# Substitutions in a minibinder against an SMI1/KNR4 family protein

The target is an SMI1/KNR4 family protein from Acinetobacter pittii.

Target sequence: MNNGISPDRFDDIDLQLPTEFKEFLLVSNGADLFKDEEYGQWGARIFSIDELQSSNKYYRELRPKDFTKGDLIIGEFYGDSDLLLLRCDPESKDYGVVLIALPFDNRSDWYCSVNFEYFITDYVNSEGDKFWEMRTKK

Starting minibinder sequence: RRRYYRYLWRYYRYQYRRTGTPSREYLRLRRRYRERARIRMGGQRITLEQLRLIVRNIRNGRPVPVSEILQ

Predicted complex (target, then binder):
């Protein structure tokens, strides 16, 4: 089985996916990063292209006021309600930005990363730590 | 028990987030989870070194399918 998607599959998404995330899907159609399979309290799930459609429908129906136009939910953190969001509105100044959506915080307080490549680099370097929670703001 | 550890982990993480100081209990559970952490891409377990190579390739604009890296 091919571990990355065919580029034709991007036509199935109604949003313009930022380049860095498309490149990730060409490498791997989803992933479990640093998943603690025994306790389920660590790591992240990056959605496959099929999971993108179903998960975004699910979360937008469950929490309809939490998301804006152009938000794409691209992952979740195991054992937690935090979500990994990607800004997919090419008309917006924040196109390609990655957000950590915290359900009990104001959107303005959400951690943001320049893009998916920056986020995944930091997350891999931290080996699955939520580095945005453990650092002093500077 | 997994439910017990789930409640304790969330409590210790919340306290660390609030105070800025990790408890001994927080650090013990964190270490346990990191030791058991695994990476799966395309249904395959991969190493941290392989994942780092994948990320570097993406940074350089050269997305190589994970199947080619597992060789």
């Amino acid at each position: 089985m091919n571990n990355g998607i065919s580029p034709d599959r991007f036509d199935d998404i109604d949003l313009q996916l930022p380049t860095e995330f498309k490149e990730f899907l060409l490498v791997s159609n989803g992933a479990d990063l640093f998943k603690d399979e025994e306790y389920g309290q660590w790591g992240a799930r990056i959605f496959s292209i099929d999971e993108l459609q179903s998960s975004n429908k699910y979360y937008r129906e469950l929490r309809p006021k939490d998301f804006t136009k152009g938000d794409l939910i691209i992952g979740e953190f195991y054992g937690d309600s935090d979500l990994l969001l990607l800004r997919c509105d090419p008309e917006s100044k924040d196109y390609g930005v990655v957000l950590i959506a915290l359900p009990f915080d104001n959107r303005s307080d959400w951690y943001c990363s320049v893009n998916f490549e920056y986020f995944i680099t930091d997350y891999v370097n931290s080996e699955g730590d939520k580095f945005w929670e453990m650092r002093t703001k500077k | 028990r997994r439910r017990y550890y789930r409640y304790l982990w969330r409590y210790y993480r919340y306290q660390y987030r609030r105070t800025g100081t990790p408890s001994r209990e927080y650090l013990r559970l964190r270490r346990r989870y990191r030791e058991r952490a695994r990476i799966r891409m395309g249904g395959q377990r991969i190493t941290l070194e392989q994942l780092r190579l994948i990320v570097r390739n993406i940074r350089n604009g050269r997305p190589v399918p994970v199947s080619e890296i597992l060789q």

All structures and binding effects described here are computational predictions, and none has been measured experimentally.

## Y26F/R32Y

Y26F/R32Y leaves predicted binding about the same. In binder helix 2, Tyr26 only grazes target Met134, and Phe26 makes no lasting contact. Binder Tyr32 lies against target Tyr39 as Arg32 did, suggesting that either a long side chain or a ring can cover this spot. The starting design remains the parent sequence.

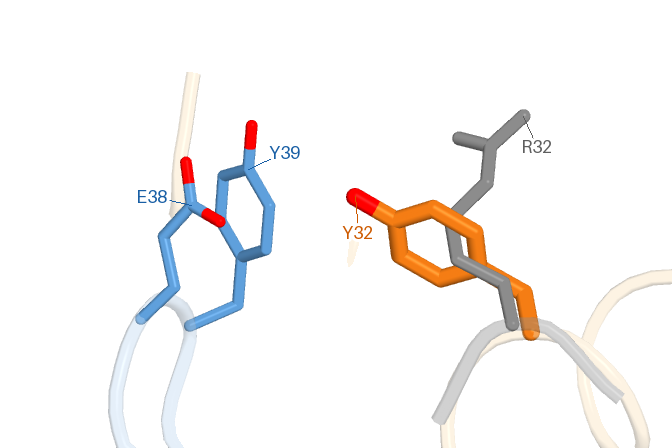
R32Y beside target Glu38 and Tyr39, with the old side chain in gray, the new one in orange and target residues in blue. Dashes in these pictures mark polar contacts in a single prediction; the description keeps to bonds found in a majority of the models.

## P65R/S67R

With P65R/S67R, predicted binding is essentially unchanged. Binder Arg65, in the loop before helix 4, only brushes target Val27, and Arg67, within that helix, only brushes target Met1 and Asn3. The original residues were similarly peripheral. A backbone hydrogen bond from binder Val66 to target Val27 disappears without evident cost. Neither substitution is kept.

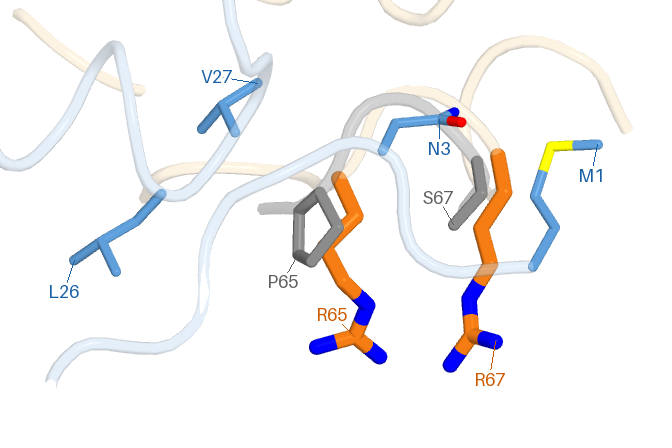
S67R and P65R near target Met1, Asn3, Leu26 and Val27.

## R13I/Y16W

Predicted binding of the R13I/Y16W variant is similar to that of the parent sequence. In binder helix 1, Arg13 forms salt bridges with target Asp80 and Glu133 but sits near the like charge of target Lys130. Ile13 instead rests against target Glu133 and Met134, so nonpolar contact and relief of repulsion may offset the lost bridges. Binder Trp16 meets target Met134 as Tyr16 did. The parent sequence is retained.

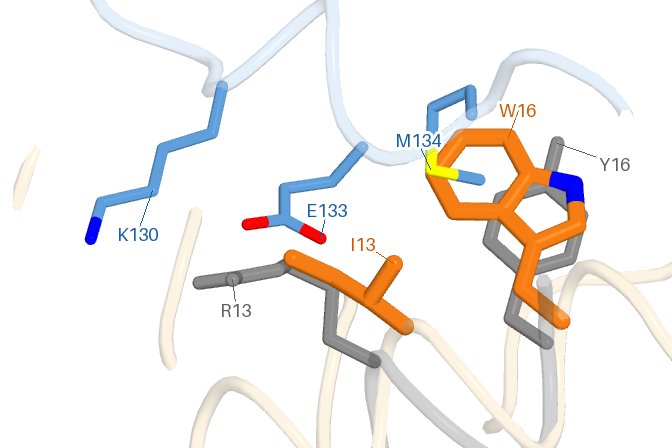
R13I and Y16W with target Lys130, Glu133 and Met134, the old binder superimposed on the new pose.

## R30K/R45V

R30K/R45V makes no appreciable difference to predicted binding. Lys30 in binder helix 2 preserves both roles of the arginine, lying against target Trp42 and pairing with target Asp129, as suits another long, positive side chain. Binder loop residue Arg45 has only marginal contact with target Glu37, and Val45 has no steady partner. The pair is not carried forward.

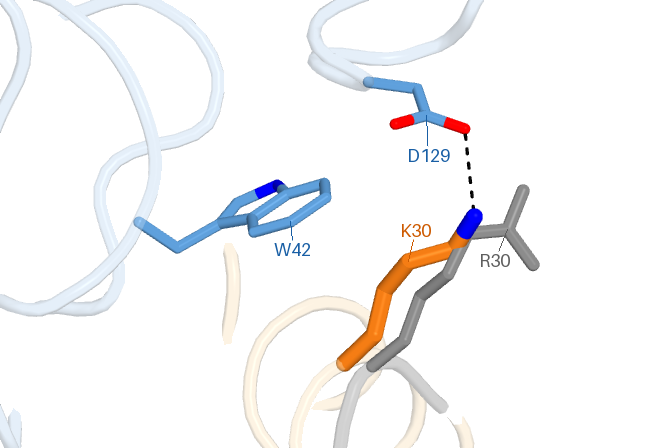
R30K beside target Trp42 and Asp129.

## I39M/L51Y

For I39M/L51Y, predicted binding is much weaker. Leu51 in binder helix 3 fits against a hydrophobic patch formed by target Leu33, Phe34 and Val124. Tyr51 meets target Ile120 and Val124 instead, while Met39 in the binder strand reaches target Leu33 as well as the Phe34 that Ile39 contacted. A larger ring bearing a hydroxyl may fit this patch poorly, although the two effects cannot be separated. Both substitutions are discarded.

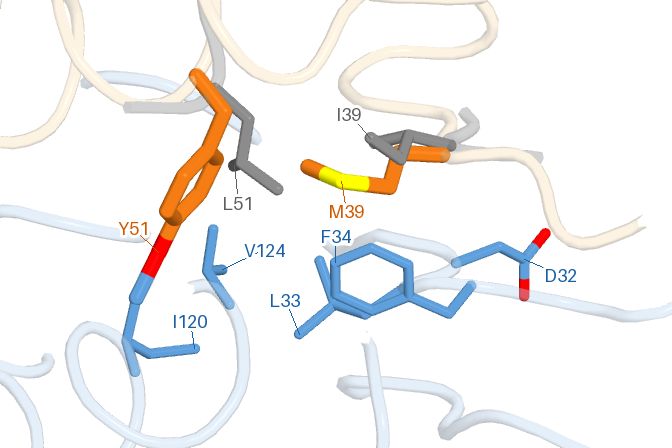
L51Y and I39M among target Asp32, Leu33, Phe34, Ile120 and Val124.

## Q44F/P65S

The loop substitutions Q44F/P65S leave predicted binding roughly level. Binder Phe44 gains a contact with target Asn3 that Gln44 lacked, while Ser65 gives up the proline's glancing contact with target Leu26 and Val27. Binder Val66 again loses its backbone hydrogen bond to target Val27. These changes may be minor or may cancel, and the parent sequence stands.

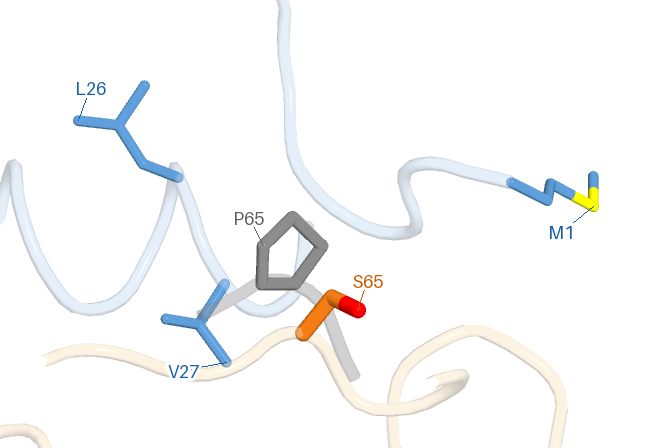
P65S near target Met1, Leu26 and Val27.

## R32Y/P63K

R32Y/P63K yields about the same predicted binding. Binder Tyr32 again maintains the contact with target Tyr39. Binder loop residue Pro63 rests against target Glu23 and Leu26, whereas Lys63 forms a salt bridge with that glutamate. Charge pairs often gain little because water competes for both partners, which may apply here. Neither change is adopted.

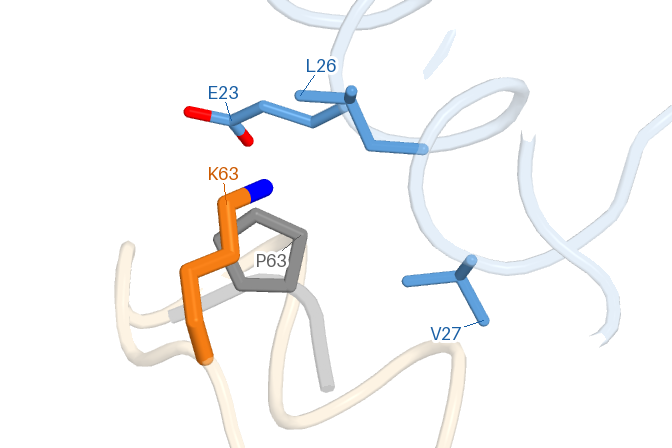
P63K with target Glu23, Leu26 and Val27.

## R36H/S67E

With R36H/S67E, predicted binding is stronger. At the end of binder helix 2, His36 gives up the arginine's salt bridge to target Glu38, stays against target Glu38 and Tyr39, and gains a backbone-to-backbone hydrogen bond with target Glu37. This may extend the pairing made by the adjacent binder strand.

Binder Glu67 has no lasting contact, where Ser67 grazed target Asn3. Elsewhere, binder Met41 gains a backbone hydrogen bond to target Asn3, and binder Ile58 moves its contact from target Val27 to Glu20 and Glu23. Neither substitution can be credited alone, and both enter the parent sequence.

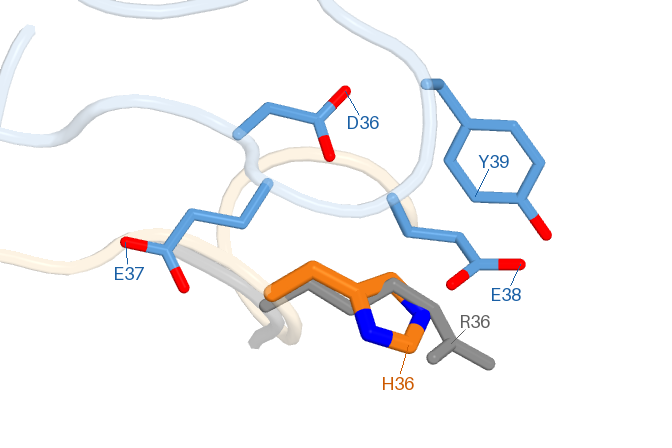
R36H beside target Asp36, Glu37, Glu38 and Tyr39.

## Y33A/L51R

Y33A/L51R makes predicted binding far weaker. Tyr33 in binder helix 2 contacts target Asp36, Tyr39, Gln41 and Trp42, of which the small Ala33 retains only Trp42. Binder Arg51 forms a salt bridge with target Glu127 but loses the leucine's contacts with target Leu33 and Val124. Poorer packing at either site could account for the result. The variant is dropped.

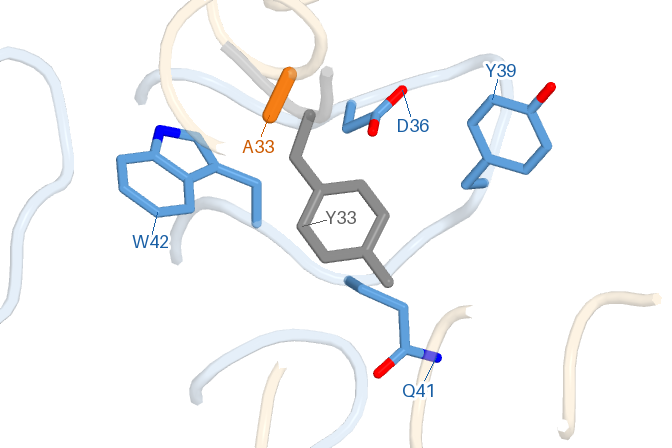
Y33A among target Asp36, Tyr39, Gln41 and Trp42.

## R17Q/A37E

Predicted binding is much weaker for R17Q/A37E. The complex cannot be modelled reliably, so the new contacts are unknown. In the parent sequence, Arg17 of helix 1 forms salt bridges with target Asp105 and Glu133, and Ala37 of the strand sits against target Phe34. Glutamine cannot supply the positive charge, and glutamate would bring bulk and charge to a nonpolar contact. Either could be responsible, and neither is kept.

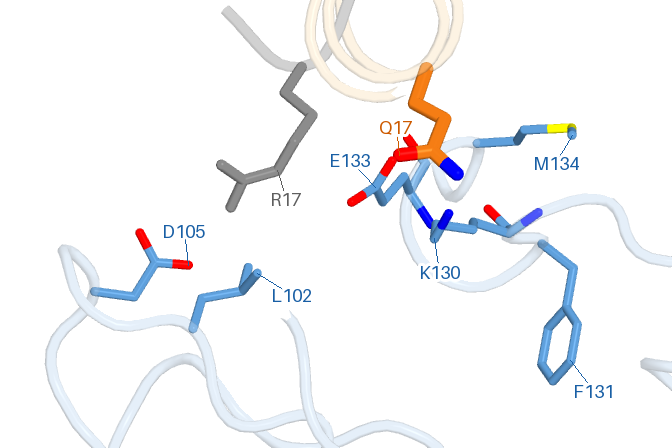
R17Q near target Asp105, Lys130, Glu133 and Met134, with the variant superimposed on the earlier design's pose.

## R30K/Y33F

The R30K/Y33F variant shows stronger predicted binding. Binder Lys30 keeps the contacts with target Trp42 and Asp129, and Phe33 touches the same target residues as Tyr33, so the hydroxyl appears dispensable. Binder Trp9 gains a hydrogen bond to the backbone of target Gln41.

R30K was neutral alongside R45V, which hints at a role for Y33F without isolating it, and the nearly unchanged contacts do not clearly explain the gain. Both substitutions join the parent sequence.

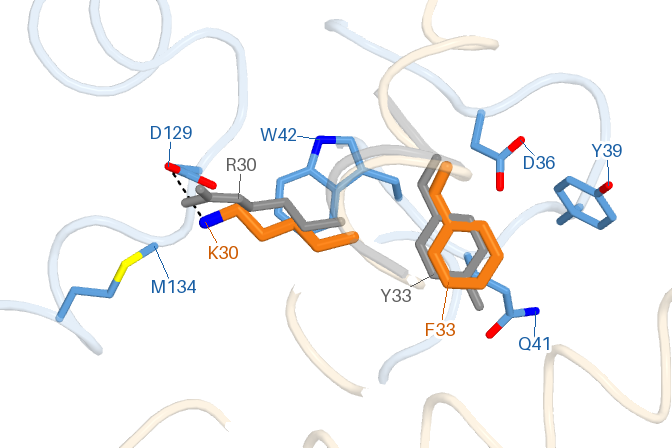
Y33F and R30K with target Asp36, Tyr39, Gln41, Trp42, Asp129 and Met134.

## Q44Y/P65S

Q44Y/P65S gives weaker predicted binding. Binder Tyr44 loses the glutamine's faint contact with target Met1 and Asn3, and position 65 has no steady contact before or after. These local changes explain little. The cost may be indirect, since binder Arg34, Met41 and Ile54 lose interactions with target Asp129, Asn3 and Val27, respectively. The parent sequence is unchanged.

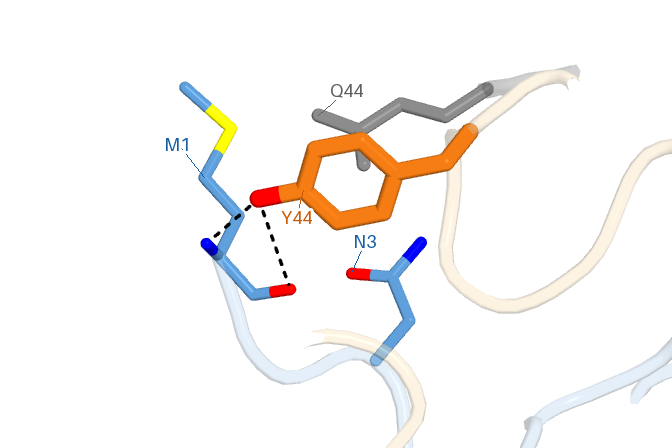
Q44Y near target Met1 and Asn3.

## R24P/V64Q

With R24P/V64Q, predicted binding is weaker. Binder position 24 has no lasting target contact with either residue, but proline could disturb helix 2. Binder loop residue Val64 makes a hydrophobic contact with target Val27, which the polar Gln64 scarcely reaches. Binder Ile54 also loses contact with that valine. Either substitution may contribute, and both are set aside.

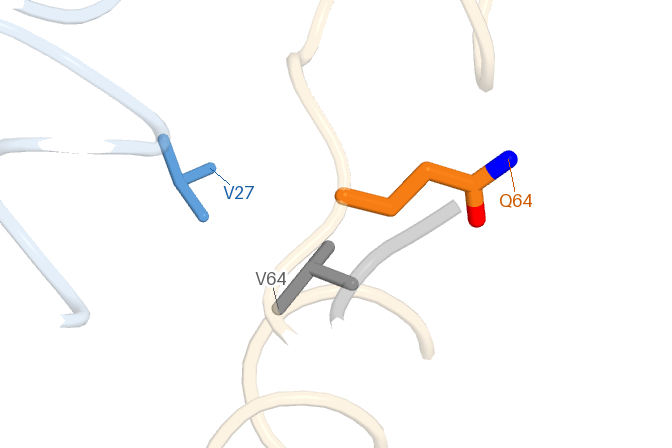
V64Q beside target Val27.

## R40Y/L51R

Predicted binding becomes far weaker with R40Y/L51R, and the binder shifts on the target. Tyr40 in the binder strand keeps the backbone hydrogen bond with target Asp32 but replaces the arginine's salt bridge to target Glu37 with a hydrogen bond. Binder Arg51 again pairs with target Glu127 and loses target Leu33.

Tyrosine and arginine at binder position 51 both give up that contact and accompany large losses. This suggests that leucine matters here, though a second substitution is present each time. The variant is not retained.

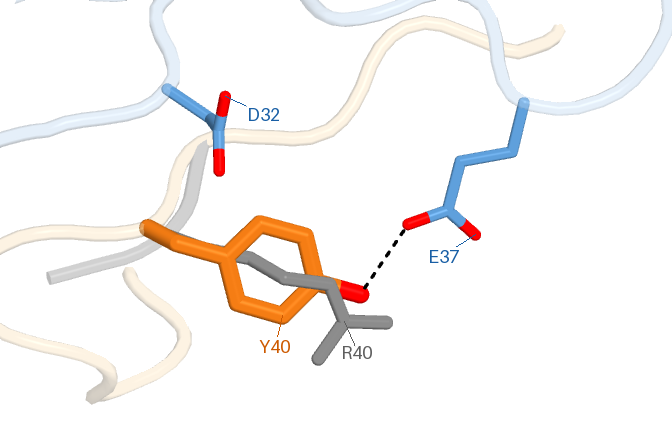
R40Y with target Asp32 and Glu37.

## H36R/V64Q

H36R/V64Q results in weaker predicted binding. Restoring binder Arg36 recovers the salt bridge with target Glu38 but removes the backbone hydrogen bond with target Glu37. Binder Gln64 again only skims target Val27. The outcome fits a preference for His36, but V64Q also appears in another weakened variant and could explain the loss itself. The parent sequence keeps His36 and Val64.

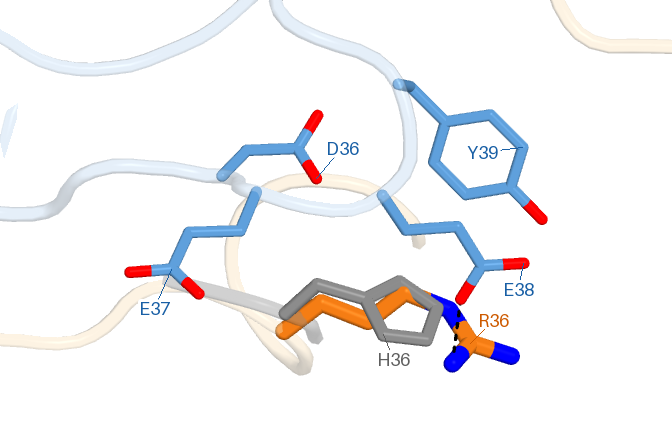
H36R beside target Asp36, Glu37, Glu38 and Tyr39.

## F33W/V64I

For F33W/V64I, predicted binding is much weaker. Binder Trp33 loses the phenylalanine's contacts with target Asp36, Tyr39 and Gln41, lying instead against target Trp42 and Gly128 and hydrogen bonding to the backbone of target Phe34. Binder Trp9 and Lys30 lose contact with target Gln41 and Trp42, respectively. Because binder Ile64 still meets target Val27, an oversized ring at position 33 is the likelier cause, though this is not isolated. Neither substitution is adopted.

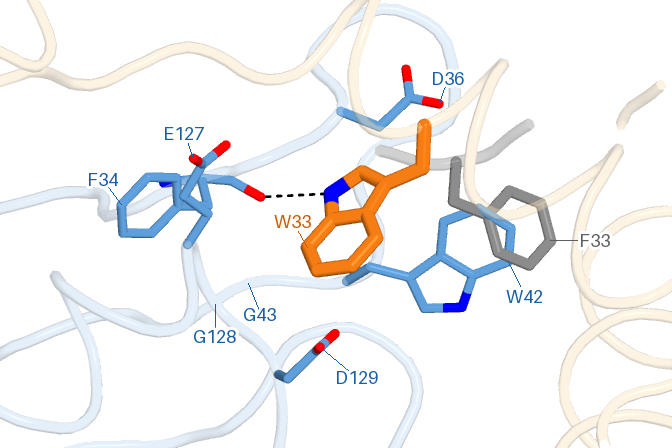
F33W among target Phe34, Asp36, Trp42, Gly128 and Asp129.

## The resulting design

The best design overall carries R30K/Y33F/R36H/S67E, and its predicted binding is much stronger than that of the starting design. Its interface is modelled with confidence.

Final sequence: RRRYYRYLWRYYRYQYRRTGTPSREYLRLKRRFREHARIRMGGQRITLEQLRLIVRNIRNGRPVPVEEILQ

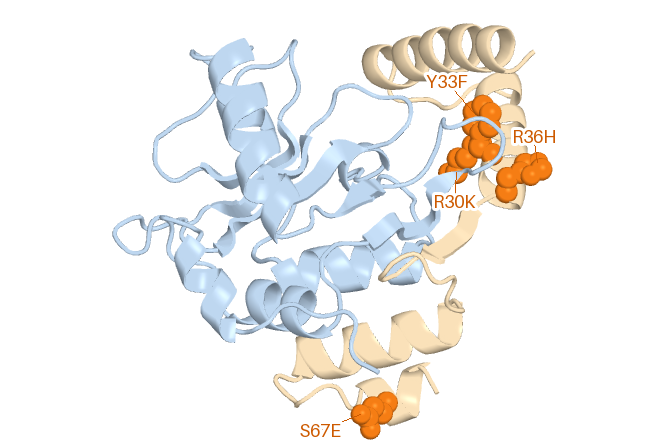
The whole final complex, with the target in pale blue, the binder in pale orange and side chains that differ from the start as orange spheres.

## What the predictions favor

The predictions favor closely fitted nonpolar side chains on the target's hydrophobic surface. Binder Ala37, Ile39, Leu48 and Leu51 gather around target Phe34, with Leu51 also reaching target Leu33 and Val124. Binder Ile54, Val64 and Val66 cover target Val27. At binder position 33, a phenylalanine-sized ring appears best suited to the site formed by target Asp36, Tyr39, Gln41 and Trp42.

Backbone pairing also features in the best model: binder Arg38 and Arg40 bond to the target strand spanning Asp32 to Lys35, and His36 continues the pairing to target Glu37. Long, positive side chains complement the surrounding acids. Binder Lys30 and Arg34 pair with target Asp129, Arg40 with target Glu37, Arg52 with target Glu127, and Arg17 with target Asp82. Binder positions 13, 16 and 32 tolerate the alternatives tried.

Although all evidence comes from paired substitutions, the predictions argue against tyrosine or arginine at binder position 51, alanine or tryptophan at 33, glutamine at 64, and loss of the charge at 17 combined with an acid at 37. They give no support for trading a fitted nonpolar contact for an extra salt bridge.